User: The target is a pyridoxamine 5'-phosphate oxidase family protein: MAKLTQQMADIFRNNKTIMLATASKDGVPNVAPMGMVILQDDLETIWIVDNYMNKTLCNLLDNPVCAISVVEPGTPPISFEFKGDVTIENSGADYEKAVAFAHSKSDKYPANNLLKIRIKEIYNETPGPGAGSKV

The starting nanobody, numbered sequentially, is: QWQLVESGGGLVQAGGSLRLSCTASGFTFSMNPMAWYRQTAGNEREWVAFIFPGGNANYAKSVKGRFTISRDNAKNTVYLQMNSLKPEDTAVYYCATYDGDYSGDEPELYWGQGTPVTVSS

The predicted pose of the binder on its target:
């Protein structure tokens, strides 16, 4: 388990779209933008609502791991990588909260699945001293 | 040229059952999510059920427990088993699929021509 610092959380929440990386068991990568993303208050869990995932969902059903990169522009840009394990839900109390979130934006969203990402590792990707180090 | 052809619609009494079929061509069926939508007169199409390549399925609240979506990848066919039908289920039912990965945006859907279902009281 790894926990985001407040700086990491602020950067995460300032990213309007999160790029989610997944891979098949054979290592074929996929990266897709995610717009319904919620960093949980525990700073250890990320929720993503799956409305229309295709290749991402195929990968996660077979290989439930992911990576996320966030960047705050600047000189130097501040950047982190989060690696985690994914659980997929389509029922239960947490799923119903995710449905409510999606429907607060529009009642046309099917909210097919809730992706729950448990952060396992965090890497500092900010250029300079400590770049690439595990946090 | 993606093609989807629905069949199995018709007239049925309330409480009855129907099974819809949709045969697909022009894409790798086994790797695509498949969906059923329905449209009542004067309204936009609304989703009914989704089924994903791994067999995971999701249903609209109004049909959950009564409808079952399934797929046969060898036949490039998706099914909708509709049980305990109500007059409110009267609609034209459309098979659909989409390309790409989306979380927050509505994709462009590829549609069949539809199969009408009428549930009489």
């Amino acid at each position: 388990m790894a926990k985001l610092t407040q700086q990491m959380a602020d950067i995460f929440r300032n990213n309007k779209t999160i790029m989610l990386a997944t891979a098949s068991k054979d290592g074929v990568p996929n990266v897709a933008p995610m717009g319904m993303v919620i960093l949980q208050d525990d700073l250890e869990t990320i929720w993503i609502v799956d409305n229309y995932m295709n290749k991402t969902l195929c990968n996660l059903l077979d290989n439930p791991v992911c990576a996320i990169s966030v960047v705050e522009p600047g000189t130097p840009p501040i950047s982190f990588e989060f690696k985690g394990d994914v659980t997929i839900e389509n029922s239960g109390a947490d799923y119903e909260k995710a449905v409510a979130f999606a429907h607060s934006k529009s009642d046309k969203y099917p909210a097919n699945n809730l992706l729950k990402i448990r952060i396992k590792e965090i890497y500092n990707e900010t250029p300079g001293p400590g770049a690439g180090s595990k946090v | 040229q993606w093609q989807l052809v629905e069949s199995g619609g018709g007239l049925v009494q309330a409480g009855g059952s129907l099974r819809l079929s949709c045969t697909a061509s022009g894409f790798t069926f086994s790797m695509n999510p498949m969906a059923w939508y329905r449209q009542t007169a004067g309204n936009e199409r609304e989703w009914v059920a989704f089924i994903f390549p791994g067999g995971n399925a999701n249903y609209a609240k109004s049909v959950k427990g009564r409808f079952t979506i399934s797929r046969d990848n060898a036949k490039n066919t998706v099914y909708l088993q509709m049980n305990s039908l109500k007059p409110e289920d009267t609609a034209v039912y459309y098979c659909a699929t989409y390309d790409g990965d989306y979380s927050g945006d509505e994709p462009e859907l590829y549609w069949g021509q539809g199969t009408p279902v009428t549930v009489s009281s």

Reply: All structures and binding effects here are predicted by a model, and none is an experimental result.

User: What does E106D do in the binder's CDR3?

Reply: It comes out behind in the prediction. Aspartate keeps the charge on a shorter side chain, but neither design has a reliable placement on the target, so contacts cannot explain the difference. The starting sequence remains the template, the best design so far.

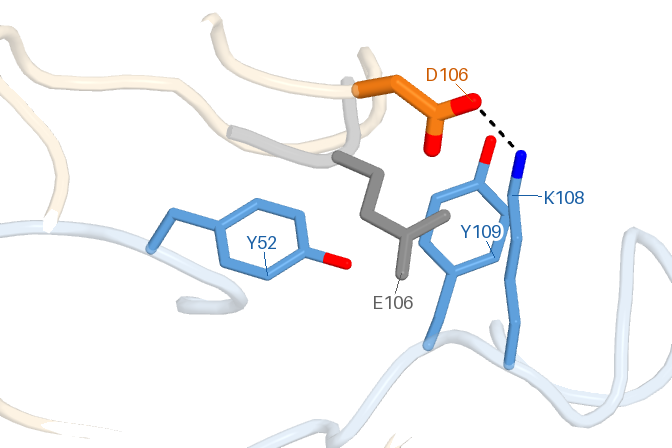
E106D is shown with the old side chain in gray, the new one in orange, and target Y52, K108 and Y109 in blue. These views use one predicted model apiece and draw its polar contacts as dashes; the text follows the consensus of the predictions, so the two can differ.

User: How about G100Y, G104H and E106W together?

Reply: This trial also comes out behind. It puts three rings into CDR3 at the cost of two flexible glycines and a charge. The binding mode stays uncertain, and no single mutation can be blamed.

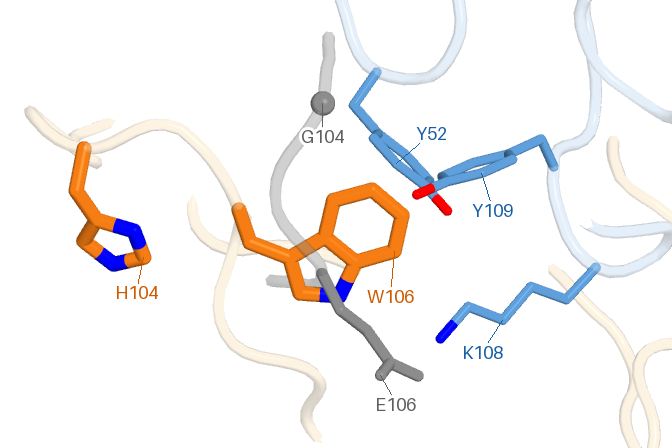
G104H and E106W appear near target Y52, K108 and Y109, with the old binder overlaid on the new pose.

User: And D105L?

Reply: The prediction puts it behind the template. Trading this CDR3 acid for a hydrophobic leucine yields no dependable interface to interpret.

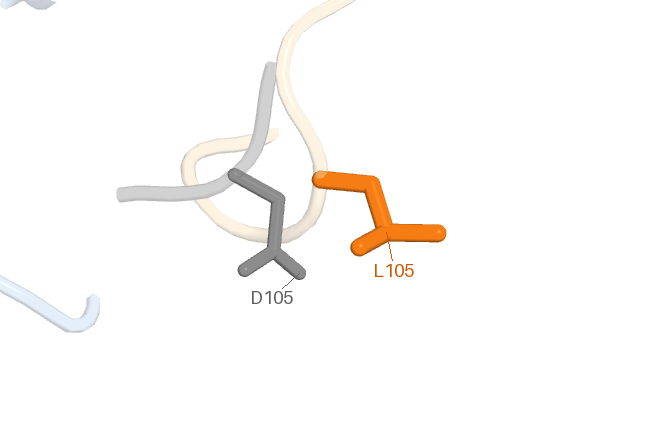
D105L is shown with no target residue close enough to draw.

User: What about combining P33S, A57T and G104Y?

Reply: They come out ahead and form the new template, which has a well-defined position on the target. In CDR1, S33 hydrogen-bonds to target N54 through both side chain and backbone, plausibly because serine offers a hydroxyl and an amide hydrogen that proline lacks. In CDR3, Y104 lies against target T17, M34 and G35, hydrogen-bonds to T17, and bonds through its backbone to target Y109. T57 in CDR2 makes no consistent contact. This trial alone cannot divide the credit.

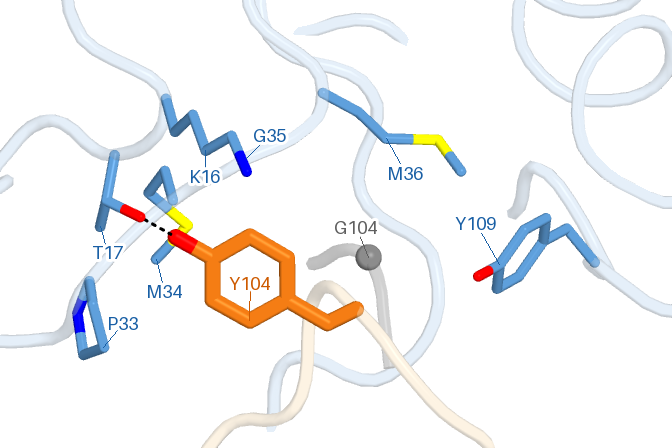
G104Y is shown among target T17, M34, G35 and Y109.

User: What happens with F50V in CDR2?

Reply: It falls far behind in the prediction. Binder F50 rests against target Y52, and with valine the complex is no longer clearly defined. The small branched side chain probably cannot replace the contact between two aromatic rings.

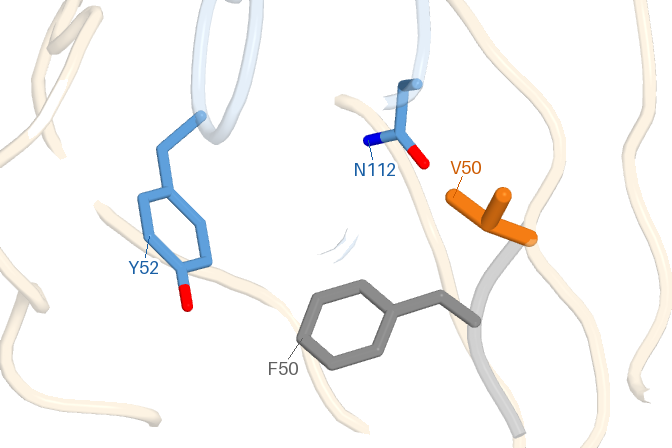
F50V is shown beside target Y52 and N112.

User: How does N58M fare in the same loop?

Reply: It comes out ahead and joins the template. Binder N58 hydrogen-bonds to the backbone of target P110, whereas methionine nestles against target P110 and N112. This suggests that a flexible, nonpolar side chain suits the surface around the proline better than that polar bond does.

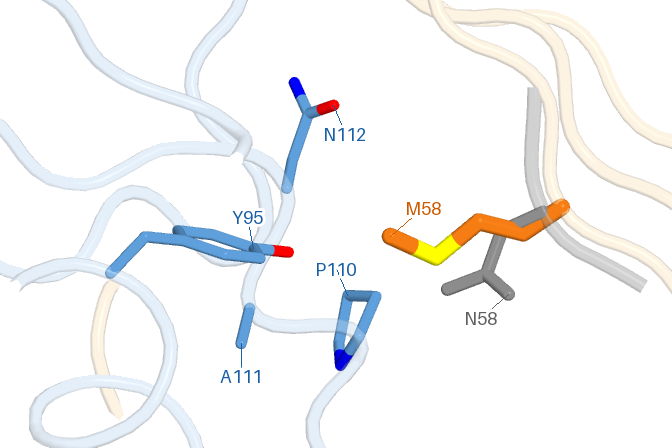
N58M is shown with target Y95, P110, A111 and N112.

User: Does D99E change anything?

Reply: It comes out about level, so the template keeps D99. This CDR3 aspartate only grazes target N54 and K55, and glutamate grazes just N54. Such marginal contact seems to tolerate either acid.

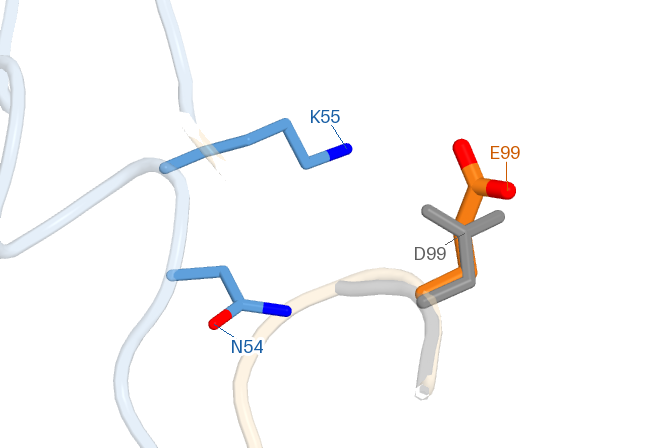
D99E appears next to target N54 and K55.

User: What about F52L in CDR2?

Reply: The prediction places it far behind. Binder F52 sits against target P110 and N112, the patch that binder M58 also covers, and the leucine variant has no reliable placement. Hydrophobicity alone appears insufficient, perhaps because a flat aromatic face fits especially well against proline.

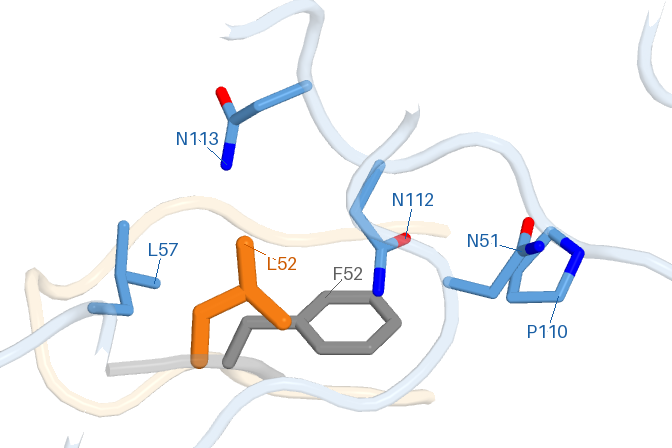
F52L is shown with target N51, L57, P110, N112 and N113.

User: And P53I, G100D and Y104F as a group?

Reply: Together they come out behind. In CDR2, I53 keeps the proline's contacts with target L57 and C58 and adds N54. D100 loses the glycine's backbone hydrogen bond to target N54 and only skims that area. F104 just brushes target Y109, giving up the backbone bond there and the packing against T17 and G35.

Elsewhere, binder D101 gains contact with target K55 while binder M31 loses it. Target Y52 also loses a hydrogen bond from binder Y98 and packing from binder Y102. CDR3 seems to loosen broadly, though the cause is not isolated.

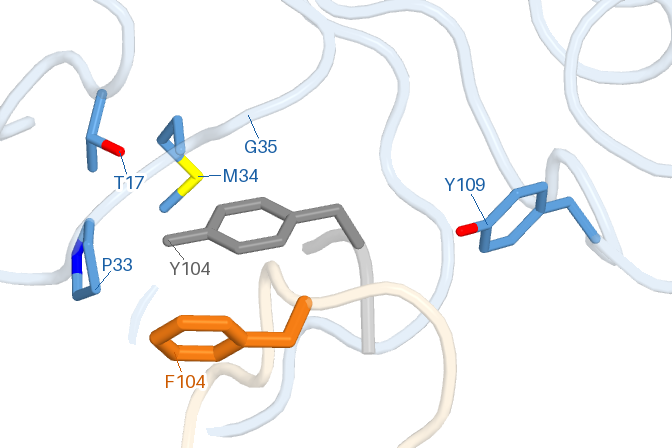
Y104F, from the combined mutations, is shown with target T17, M34, G35 and Y109.

User: What does E108D do?

Reply: The prediction is essentially unchanged, and the template stays. Neither acid at this CDR3 position engages the target consistently. Binder D101 picks up contact with target K55, without evident benefit.

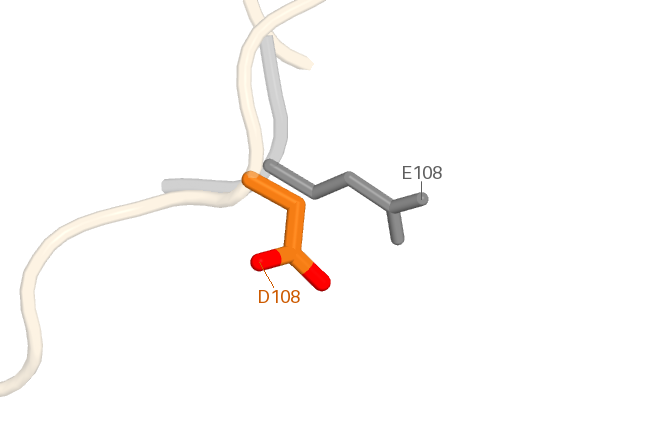
E108D is shown with no target residue within drawing range.

User: How does Y104F do alone?

Reply: It finishes about even with the template and is not kept. Phenylalanine preserves the packing against target T17 and G35 and the backbone bond to Y109, and also reaches target P33. Binder S103 loses its bond to the backbone of target M36. The hydroxyl looks dispensable, so the earlier group's setback probably involves P53I, G100D or the combination.

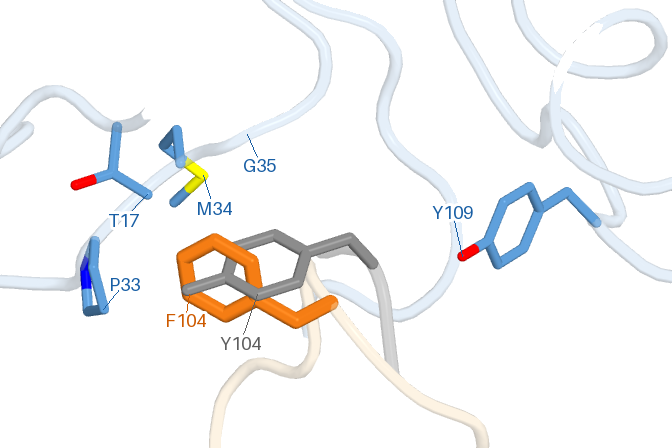
Y104F is shown with target T17, P33, G35 and Y109.

User: What about Y98A in CDR3?

Reply: It comes out far behind. Binder Y98 lies against target Y52 and N54, hydrogen-bonds to the backbone of Y52, and bonds to N54 through its own backbone. Alanine removes both ring and hydroxyl, and the binding mode becomes uncertain, suggesting that this tyrosine is an anchor.

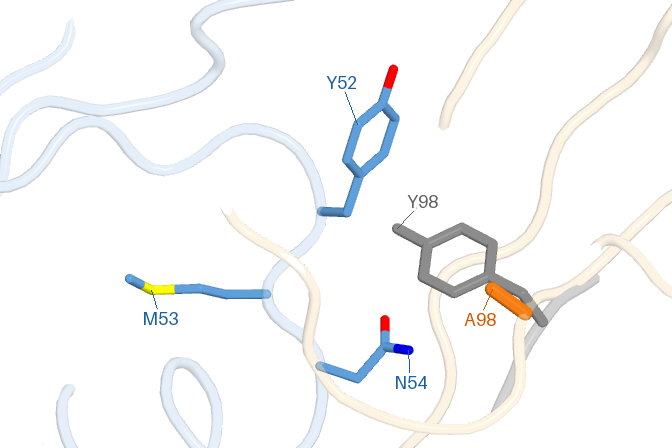
Y98A appears beside target Y52, M53 and N54.

User: And D101Y?

Reply: This lands far behind in the prediction, with no dependable complex. Binder D101 hydrogen-bonds to target N30 and T56 and to the backbone of N54, K55 and T56, while fitting against A32, M53 and T56. A compact carboxylate can accept bonds from several directions, which a bulky tyrosine is unlikely to reproduce.

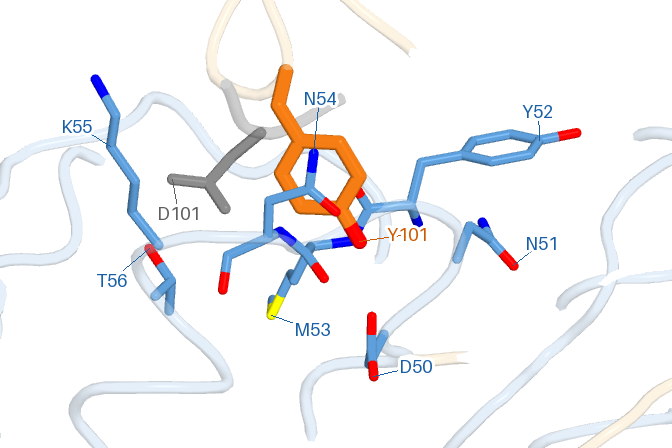
D101Y is overlaid on the template's pose near target residues D50 through T56.

User: What happens with Y104G?

Reply: It comes out roughly level, and Y104 stays in the template. Glycine gives up the packing against target T17 and G35 but retains the backbone bond to Y109. The side chain therefore appears to add little here, which points toward P33S or A57T as the source of the earlier gain. The contacts favor P33S, though neither is tested alone.

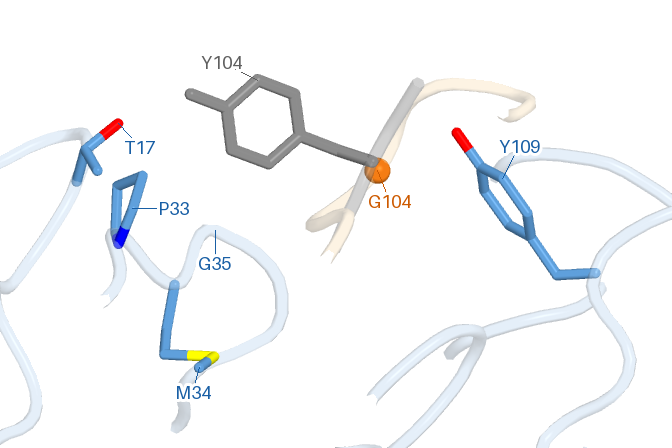
Y104G is shown with target T17, M34, G35 and Y109.

User: How does F52G fare?

Reply: It trails far behind the template. Glycine leaves no side chain to cover target P110 and N112, and the binder loses its clear placement. As with leucine, the missing ring is the likely reason.

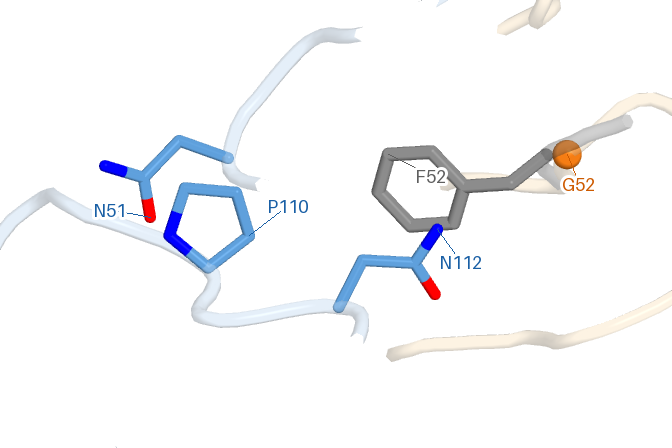
F52G is overlaid on the template's pose beside target N51, P110 and N112.

User: What about Y98D?

Reply: The prediction puts it far behind, with an unresolved binding mode. Aspartate can accept hydrogen bonds, but it lacks the tyrosine's reach, donor hydroxyl and broad surface against target Y52 and N54. Polarity alone apparently cannot fill this role.

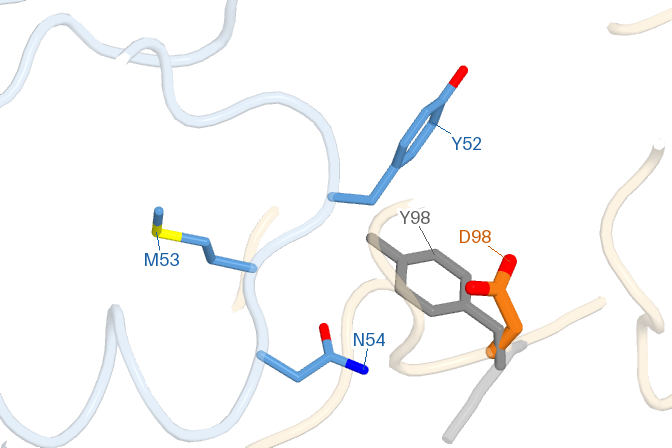
Y98D is overlaid on the template's pose near target Y52, M53 and N54.

User: And G100F?

Reply: It comes out far behind. Binder G100 bonds through its backbone to target N54, and the phenylalanine variant has no trustworthy placement. A side chain may crowd this close approach or restrict the loop's shape, which would also fit the bond lost in the trial containing G100D.

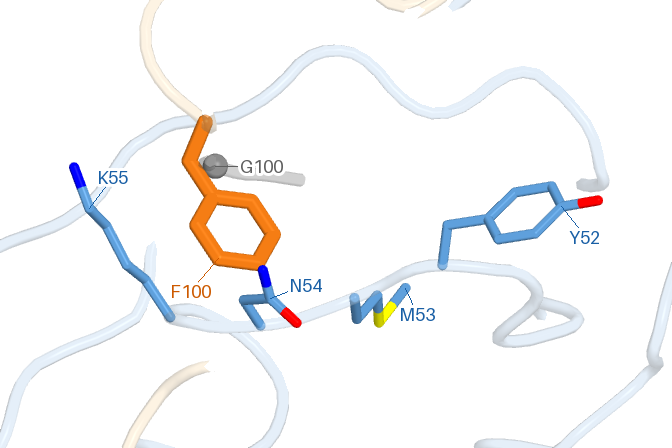
G100F is overlaid on the template's pose with target Y52, M53, N54 and K55.

User: What does F29V do in CDR1?

Reply: It comes out ahead in the prediction and becomes the template. Neither residue makes lasting contact with the target, and binder M31 loses its packing against target K55, so the contacts do not explain the gain. An indirect effect on the shape of CDR1 is possible.

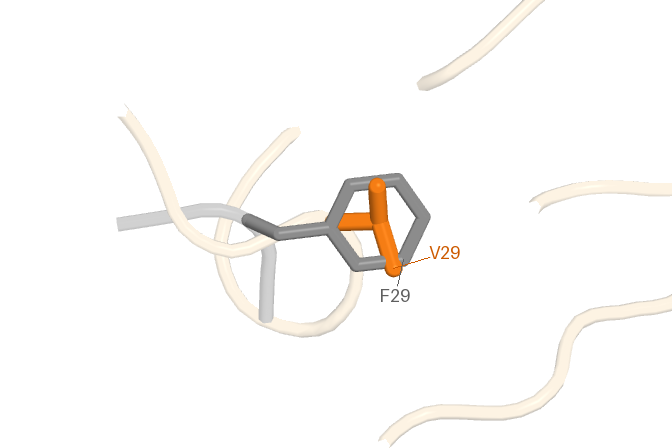
F29V is shown with no target residue near enough to draw.

User: Which design is best overall?

Reply: The one carrying F29V, P33S, A57T, N58M and G104Y comes out far ahead of the start, with a confidently predicted interface: QWQLVESGGGLVQAGGSLRLSCTASGFTVSMNSMAWYRQTAGNEREWVAFIFPGGNTMYAKSVKGRFTISRDNAKNTVYLQMNSLKPEDTAVYYCATYDGDYSYDEPELYWGQGTPVTVSS

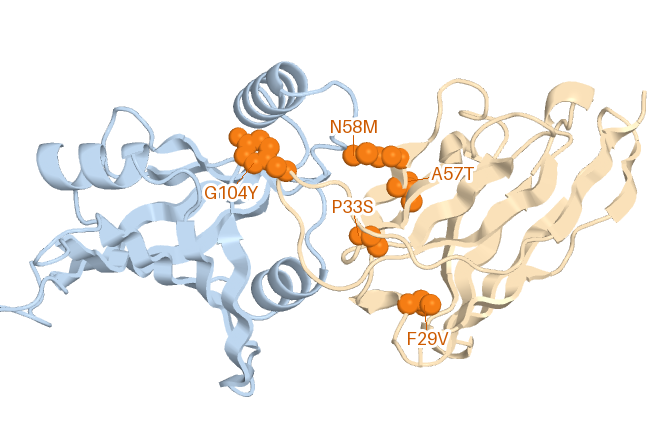
The whole complex shows the target in pale blue and the binder in pale orange, with side chains that differ from the start as orange spheres.

User: What does this target want from a binder?

Reply: The predictions favor a close fit along target Y52 to T56: tyrosine at binder position 98, glycine at 100 and a compact aspartate at 101. Binder S33 adds hydrogen bonds to target N54. Phenylalanine is strongly preferred to valine at binder position 50, although it is not among the final design's contacts.

Against target P110 and N112, they favor an aromatic ring at binder position 52 and a nonpolar methionine at 58. Binder N56, Y102 and S103 supply further modelled hydrogen bonds, but their importance is untested.

Binder position 104 tolerates tyrosine, phenylalanine or glycine, 99 and 108 accept either acid, and 29 does better with valine than phenylalanine. The predictions argue against removing the rings at binder positions 50, 52 and 98, or putting bulky rings at 100 and 101.